The target is a microcin J25-processing protein McjB C-terminal domain-containing protein from Actinomycetes, and the sequence used here may be just one domain of it. The binding site spans several strands, the neighboring loops and two helical stretches. All structures and binding outcomes described here are computed predictions, not measurements.

Target sequence: MPYQVSSPNFTQRVTVSAITAGARLLSKAPPRALRRVLETVRTGAKPASYHETRAARDVILTVSAYARGGSACLPRAIATALLCRVRGVWPEWCVGVLSAPPFTAHAWVEAEQCVVDEPMTSADFTKLMSVSSAPSVALTAA

Starting binder, a 67-residue minibinder: QSALQELLSILQRNPGAKLSPSNFELFPMIFEMVVDDDADDEDDEEIREARRQTESILERMKRRMRQ

Backbone model:
Amino acid sequence: MPYQVSSPNFTQRVTVSAITAGARLLSKAPPRALRRVLETVRTGAKPASYHETRAARDVILTVSAYARGGSACLPRAIATALLCRVRGVWPEWCVGVLSAPPFTAHAWVEAEQCVVDEPMTSADFTKLMSVSSAPSVALTAA
Amino acid sequence: QSALQELLSILQRNPGAKLSPSNFELFPMIFEMVVDDDADDEDDEEIREARRQTESILERMKRRMRQ
């Protein structure tokens, strides 16, 4: 007899709410702590596809109140990456600057070399730092 | 050219007239991550100078927020 494992929908809602709360807290954390958490959590994950990343972003936007503030992009990008990690994958988590005046600072995610955000492309940003599925180099030679 | 030098160039082209309060939180974060990523920067005088100039601009931005 086929027996189903109960309610990924309940577990998913709890997980997404916890991820969103954690992302809000991480967005206020010291930058080195935030980077360390993201690099640690990324460890072992496969690169996310565009579809996987967009699906995660859509869920984050659905569950979390959409804020129209300067910090909304940062917690959204963090939460998207964390939800991808729960699903076994990791996007490229990016920070940088819009390439034209007024040079707005921004955080976003990429997958398959494509920006997973509205109609903007990677050419519209100057990416200054990212956390991708590529691991940090071990520093045994240092 | 390092990412720190790119950040400095961007900040110098827009010396505070166009920086918004939302940029106040993200630019220092970007600076700290970029400096941390560039482990060899302490040996290069150009990189040390760029770090100092960037810190000065960010301090002026922070001071403007307090007024």

The binder's first helix lies against target V97, F103 and L128. Its second runs from target A105 across L74 and V95 to P31, and two aspartates beyond it pair with target R35. Each candidate makes two substitutions in the running best, which is initially this starting design. Substitutions always refer to the binder, and target residues are labeled as such.

The first candidate is A3M+E32R. A3, in the first helix, grazes target L128, while E32, in the second, rests on target P31. The pair is far less likely to bind, by the model, which finds no reliable pose. Arginine may be unwelcome near target R32 and R35, though the methionine could also be responsible.

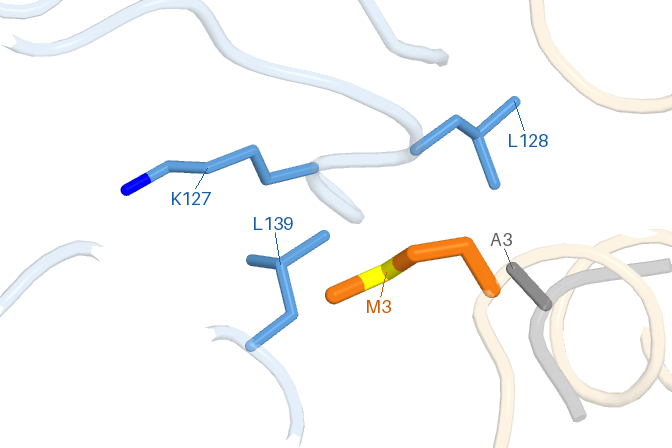
A3M near target K127, L128 and L139, with the old side chain in gray, the new one in orange and target residues in blue. Only one of the repeated predictions is pictured each time, with dashes for its possible hydrogen bonds; the discussion ignores those that don't recur across predictions.

In N14H+M61W, the loop residue N14 lies against target F103 and hydrogen-bonds to the backbone of target P102; M61, in the fourth helix, has no lasting target contact. Predicted affinity rises, making this the running best. Histidine keeps both contacts and adds a hydrogen bond to the target F103 backbone, while binder N23 settles against target T104 and A105. Better anchoring of that loop may help, but an indirect effect of W61, still off the interface, is also possible.

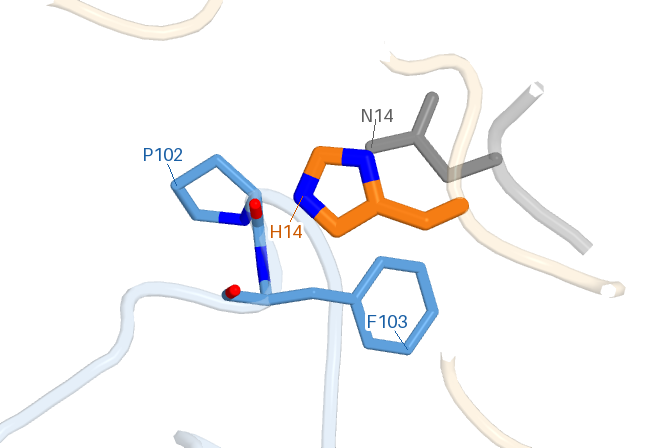
N14H beside target P102 and F103.

M33Y+D38N changes a second-helix methionine that nestles among target P31, L34, W93 and M129, plus a third-helix aspartate with no regular partner. It comes out behind in the prediction. Tyrosine loses target L34 and W93 and a backbone hydrogen bond to target R35, while N38 stays unengaged. A rigid ring probably fits this hollow less well than a flexible chain.

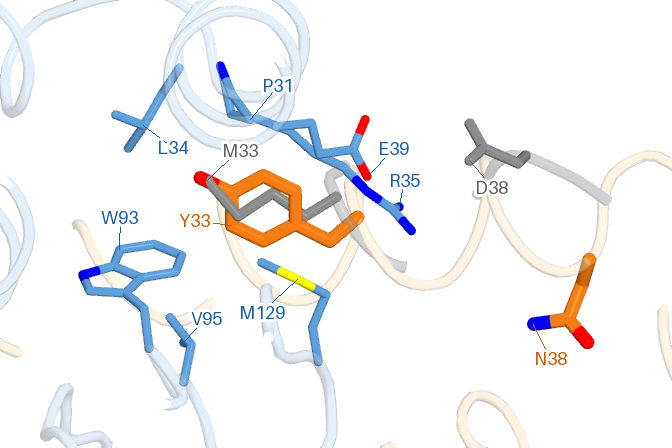
M33Y+D38N, with target P31, L34, R35, W93 and M129.

H14N+M29I restores the loop asparagine and replaces M29, which reaches target P31, L74 and V95 from the second helix. Predicted affinity holds steady, and the running best stays. The extra hydrogen bond at 14 disappears and isoleucine touches only target P31, suggesting that the lost contacts are not essential.

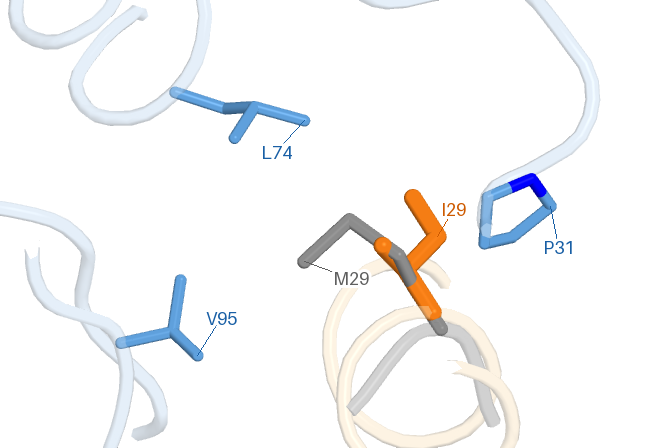
M29I with target P31, L74 and V95.

Next is N23Q+D41L. N23, in the second helix, touches target T104 and A105 and hydrogen-bonds to the latter's backbone; D41, in the third, is off the interface. This pair is expected to enhance affinity and becomes the running best. Glutamine makes the same contacts and leucine makes none, so the contacts leave the gain unexplained.

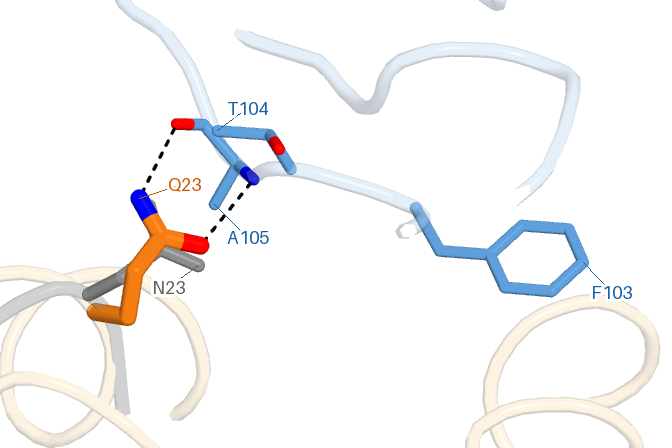
N23Q alongside target F103, T104 and A105.

A3Y+R13V alters two first-helix residues, which lean on target L128 and F103, respectively. Predicted affinity falls sharply. Both replacements keep their partners, and although binder M29 loses target V95, new contacts form elsewhere. The cause is unclear, but valine's poor helix-forming tendency could contribute.

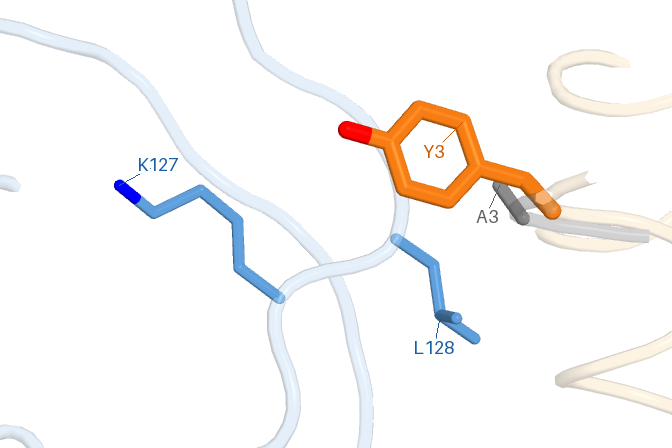
A3Y next to target K127 and L128.

M29L+D37W revisits the methionine on target P31, L74 and V95 and replaces D37, a third-helix aspartate salt-bridged to target R35. The candidate comes out far behind in the prediction. Leucine gives up target V95, tryptophan merely lies against the arginine, and binder M33 loses its backbone hydrogen bond there. Since isoleucine at 29 is tolerated with fewer contacts, the missing charge pair is the likelier cause.

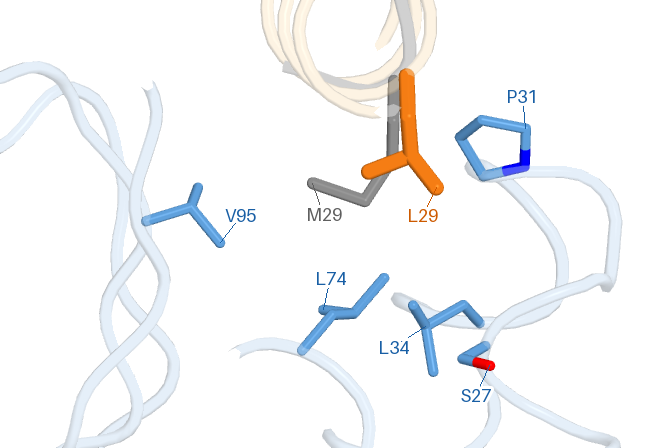
M29L among target P31, L34, L74 and V95.

With L7I+Q23K, the residues replaced are a first-helix leucine on target L128 and the glutamine that hydrogen-bonds to target A105. The model makes binding much less likely. Isoleucine retains its partner, but lysine keeps only target T104, and binder D36 loses its salt bridge to target R35. Lysine can donate hydrogen bonds but cannot accept them, so it may be a poor match for this exposed backbone.

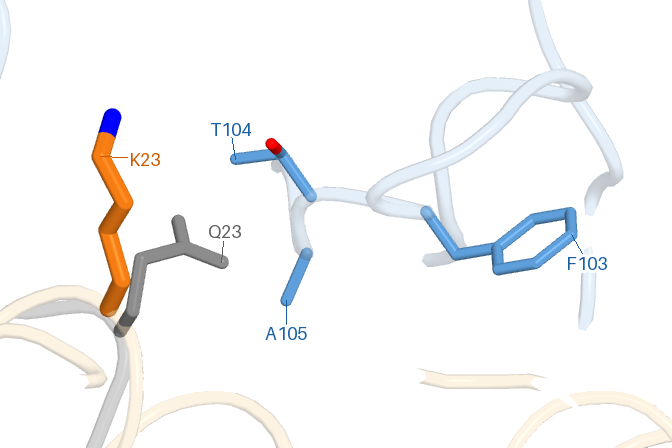
Q23K near target F103, T104 and A105.

Q23N+L26I shortens that same glutamine and changes L26, which sits on target L74 and A105 one helical turn later. It is expected to reduce affinity substantially. Asparagine preserves the hydrogen bond, whereas isoleucine trades target L74 for H106, and binder A3 and V34 leave target L128. Earlier running bests carry N23, so branching close to the backbone at 26 is the stronger suspect.

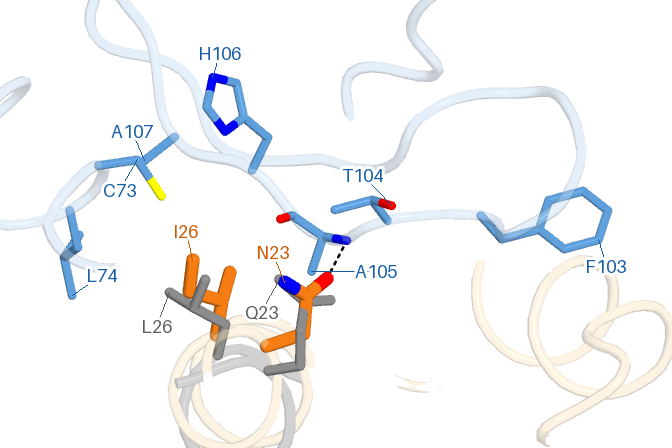
Q23N+L26I, with target L74, T104, A105 and H106.

In E6D+E25L, first-helix E6 touches target T126 and second-helix E25 forms a salt bridge with target K28. The prediction is essentially level, leaving the running best in place. Aspartate only brushes target L128, and leucine has no stable partner, so both original contacts appear dispensable.

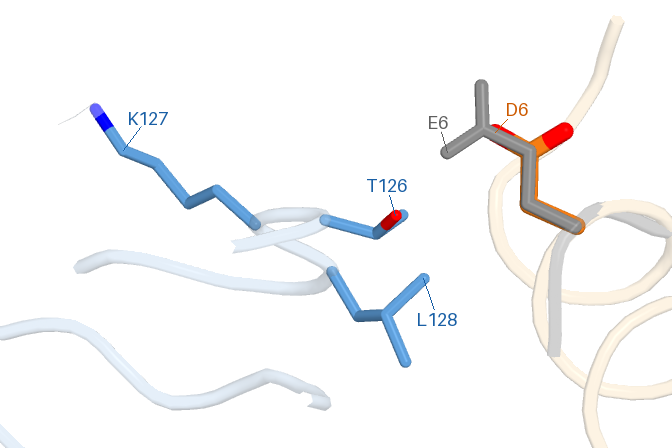
E6D beside target T126, K127 and L128.

S9P+H14N pairs a change at a first-helix serine, which has no steady target contact, with removal of the histidine on target P102 and F103. Predicted affinity drops steeply, and no dependable pose emerges. Asparagine at 14 has been tolerated before, which points to proline: it cannot donate the backbone hydrogen bond a helix needs.

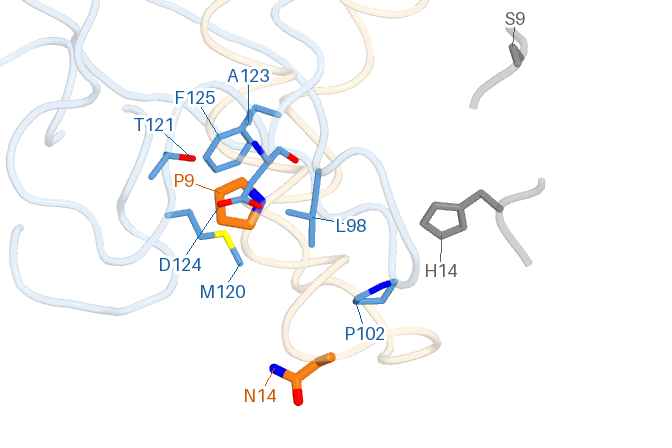
S9P+H14N laid onto the earlier design's pose, with target residues including L98, P102 and F125.

P28T+V35T changes P28 in the second helix and V35 in the following loop, neither of which consistently touches the target. It comes out ahead in the prediction and takes over as the running best. T35 hydrogen-bonds to target R32, both through the backbone and in a second link, and binder E32 gains a backbone hydrogen bond to that arginine, though a few packing contacts lapse elsewhere. These polar links may explain the gain, as may a more regular helix without proline, since T28 remains off the interface.

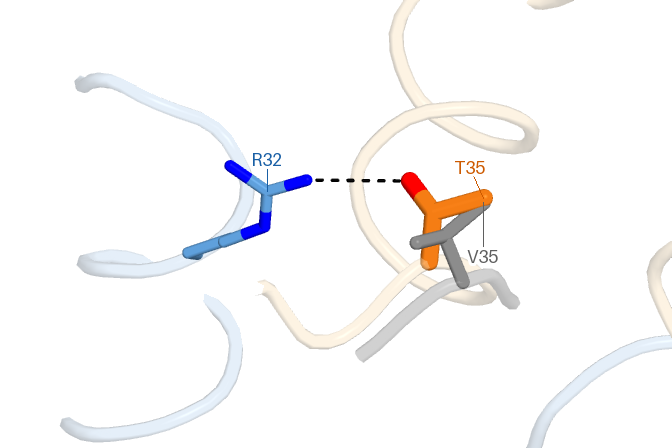
V35T next to target R32.

S22P+M29I replaces a second-helix serine that skims target S71, along with the methionine spanning target P31, L74 and V95. Expected affinity hardly moves, and neither substitution is kept. Proline settles against target S71, and isoleucine again reaches only target P31. Position 22 lies at the start of its helix, where proline is usually easier to accommodate.

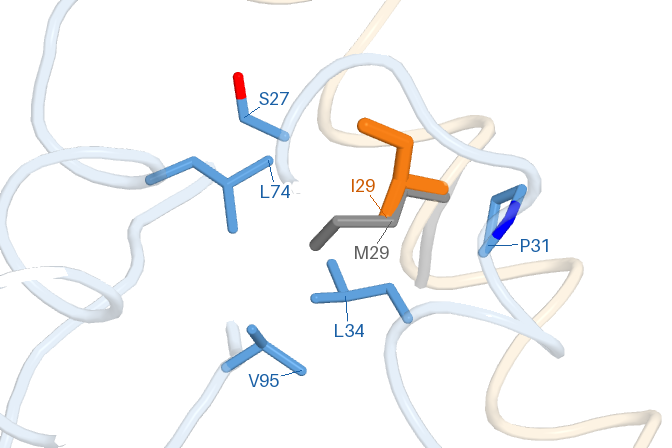
M29I with target P31, L34, L74 and V95.

L7Q+I10F alters the first helix's hydrophobic face, where L7 meets target L128 and I10 meets target V97, F103 and T126. Binding becomes far less likely, by the model, with no convincing pose. Glutamine may be too polar for this patch, phenylalanine too bulky, or both.

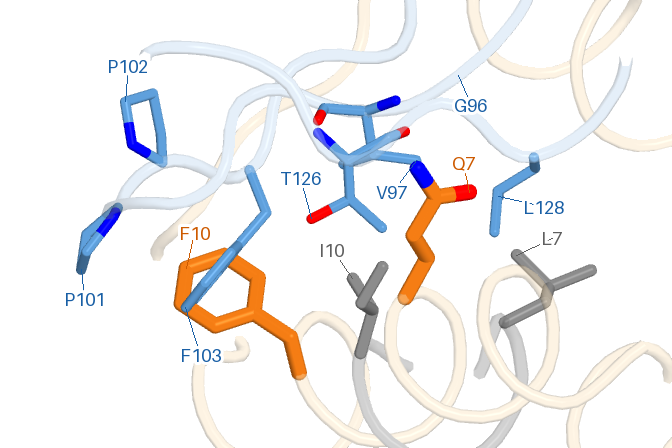
L7Q+I10F laid onto the earlier design's pose, with target V97, F103, T126 and L128.

L7H+F27Y replaces the leucine on target L128 and a second-helix phenylalanine lying on target V97 and A105. Predicted affinity falls a long way. Both retain their partners, and tyrosine even adds a hydrogen bond to the target F103 backbone. Burying polar groups may cost more than that bond repays.

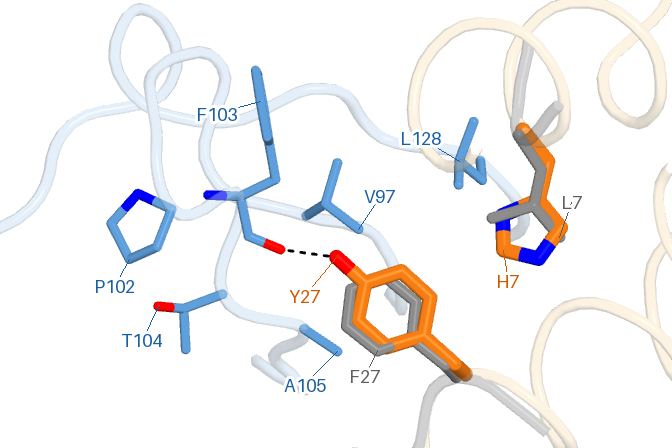
L7H+F27Y, with target V97, F103, A105 and L128.

R13P+Q23Y changes the first-helix arginine resting on target F103 and the glutamine at target T104 and A105. It lands well behind in the prediction, without a trustworthy pose. Proline could distort the end of the helix, while tyrosine may be unable to reproduce the amide's hydrogen bond.

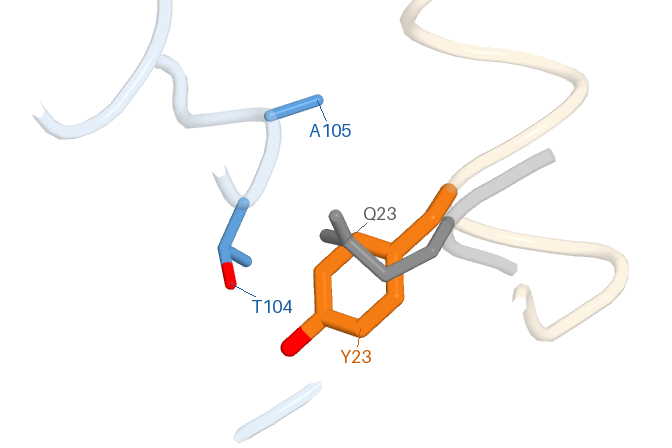
Q23Y near target T104 and A105.

The best design overall carries N14H+M61W, N23Q+D41L and P28T+V35T. It is predicted to bind far better than the starting design, with a confidently modelled interface.

Final sequence: QSALQELLSILQRHPGAKLSPSQFELFTMIFEMVTDDDADLEDDEEIREARRQTESILERWKRRMRQ

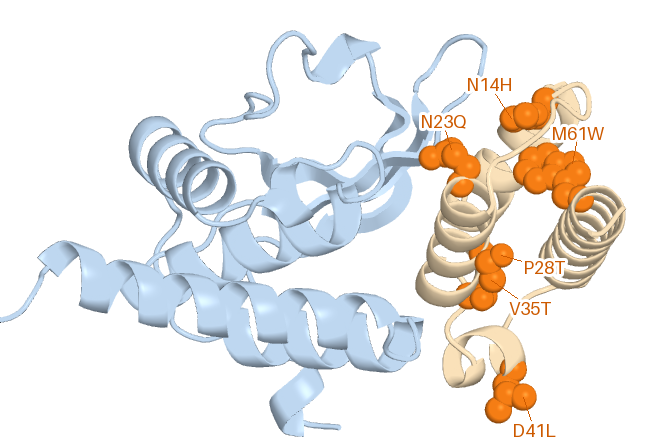
The final complex, with the target in pale blue, the binder in pale orange and side chains that differ from the start as orange spheres.

The predictions favor a hydrophobic center with polar anchors around it, although paired substitutions make individual credit uncertain. The center consists of binder L7 on target L128, I10 and F27 on target V97, L26 on target L74 and A105, I30 on target V95 and L128, and a flexible M33 reaching target L34, W93 and M129. Binder position 29 accepts methionine or isoleucine, and positions 6, 22 and 25 appear forgiving.

Around that center, the model favors histidine or asparagine at binder position 14 for the target P102 backbone, and an amide at 23, possibly best as glutamine, for the target A105 backbone. Target R32 and R35 suit hydrogen-bonding and acidic partners such as binder T35 and D37, the latter pairing with target R32 in the final model. The changes to avoid, by these predictions, are proline within the first helix, polar or bulkier residues in the hydrophobic center, isoleucine at 7 or 26, loss of the acid at 37, and probably more positive charge near the target's arginines, where binder R51 already sits close.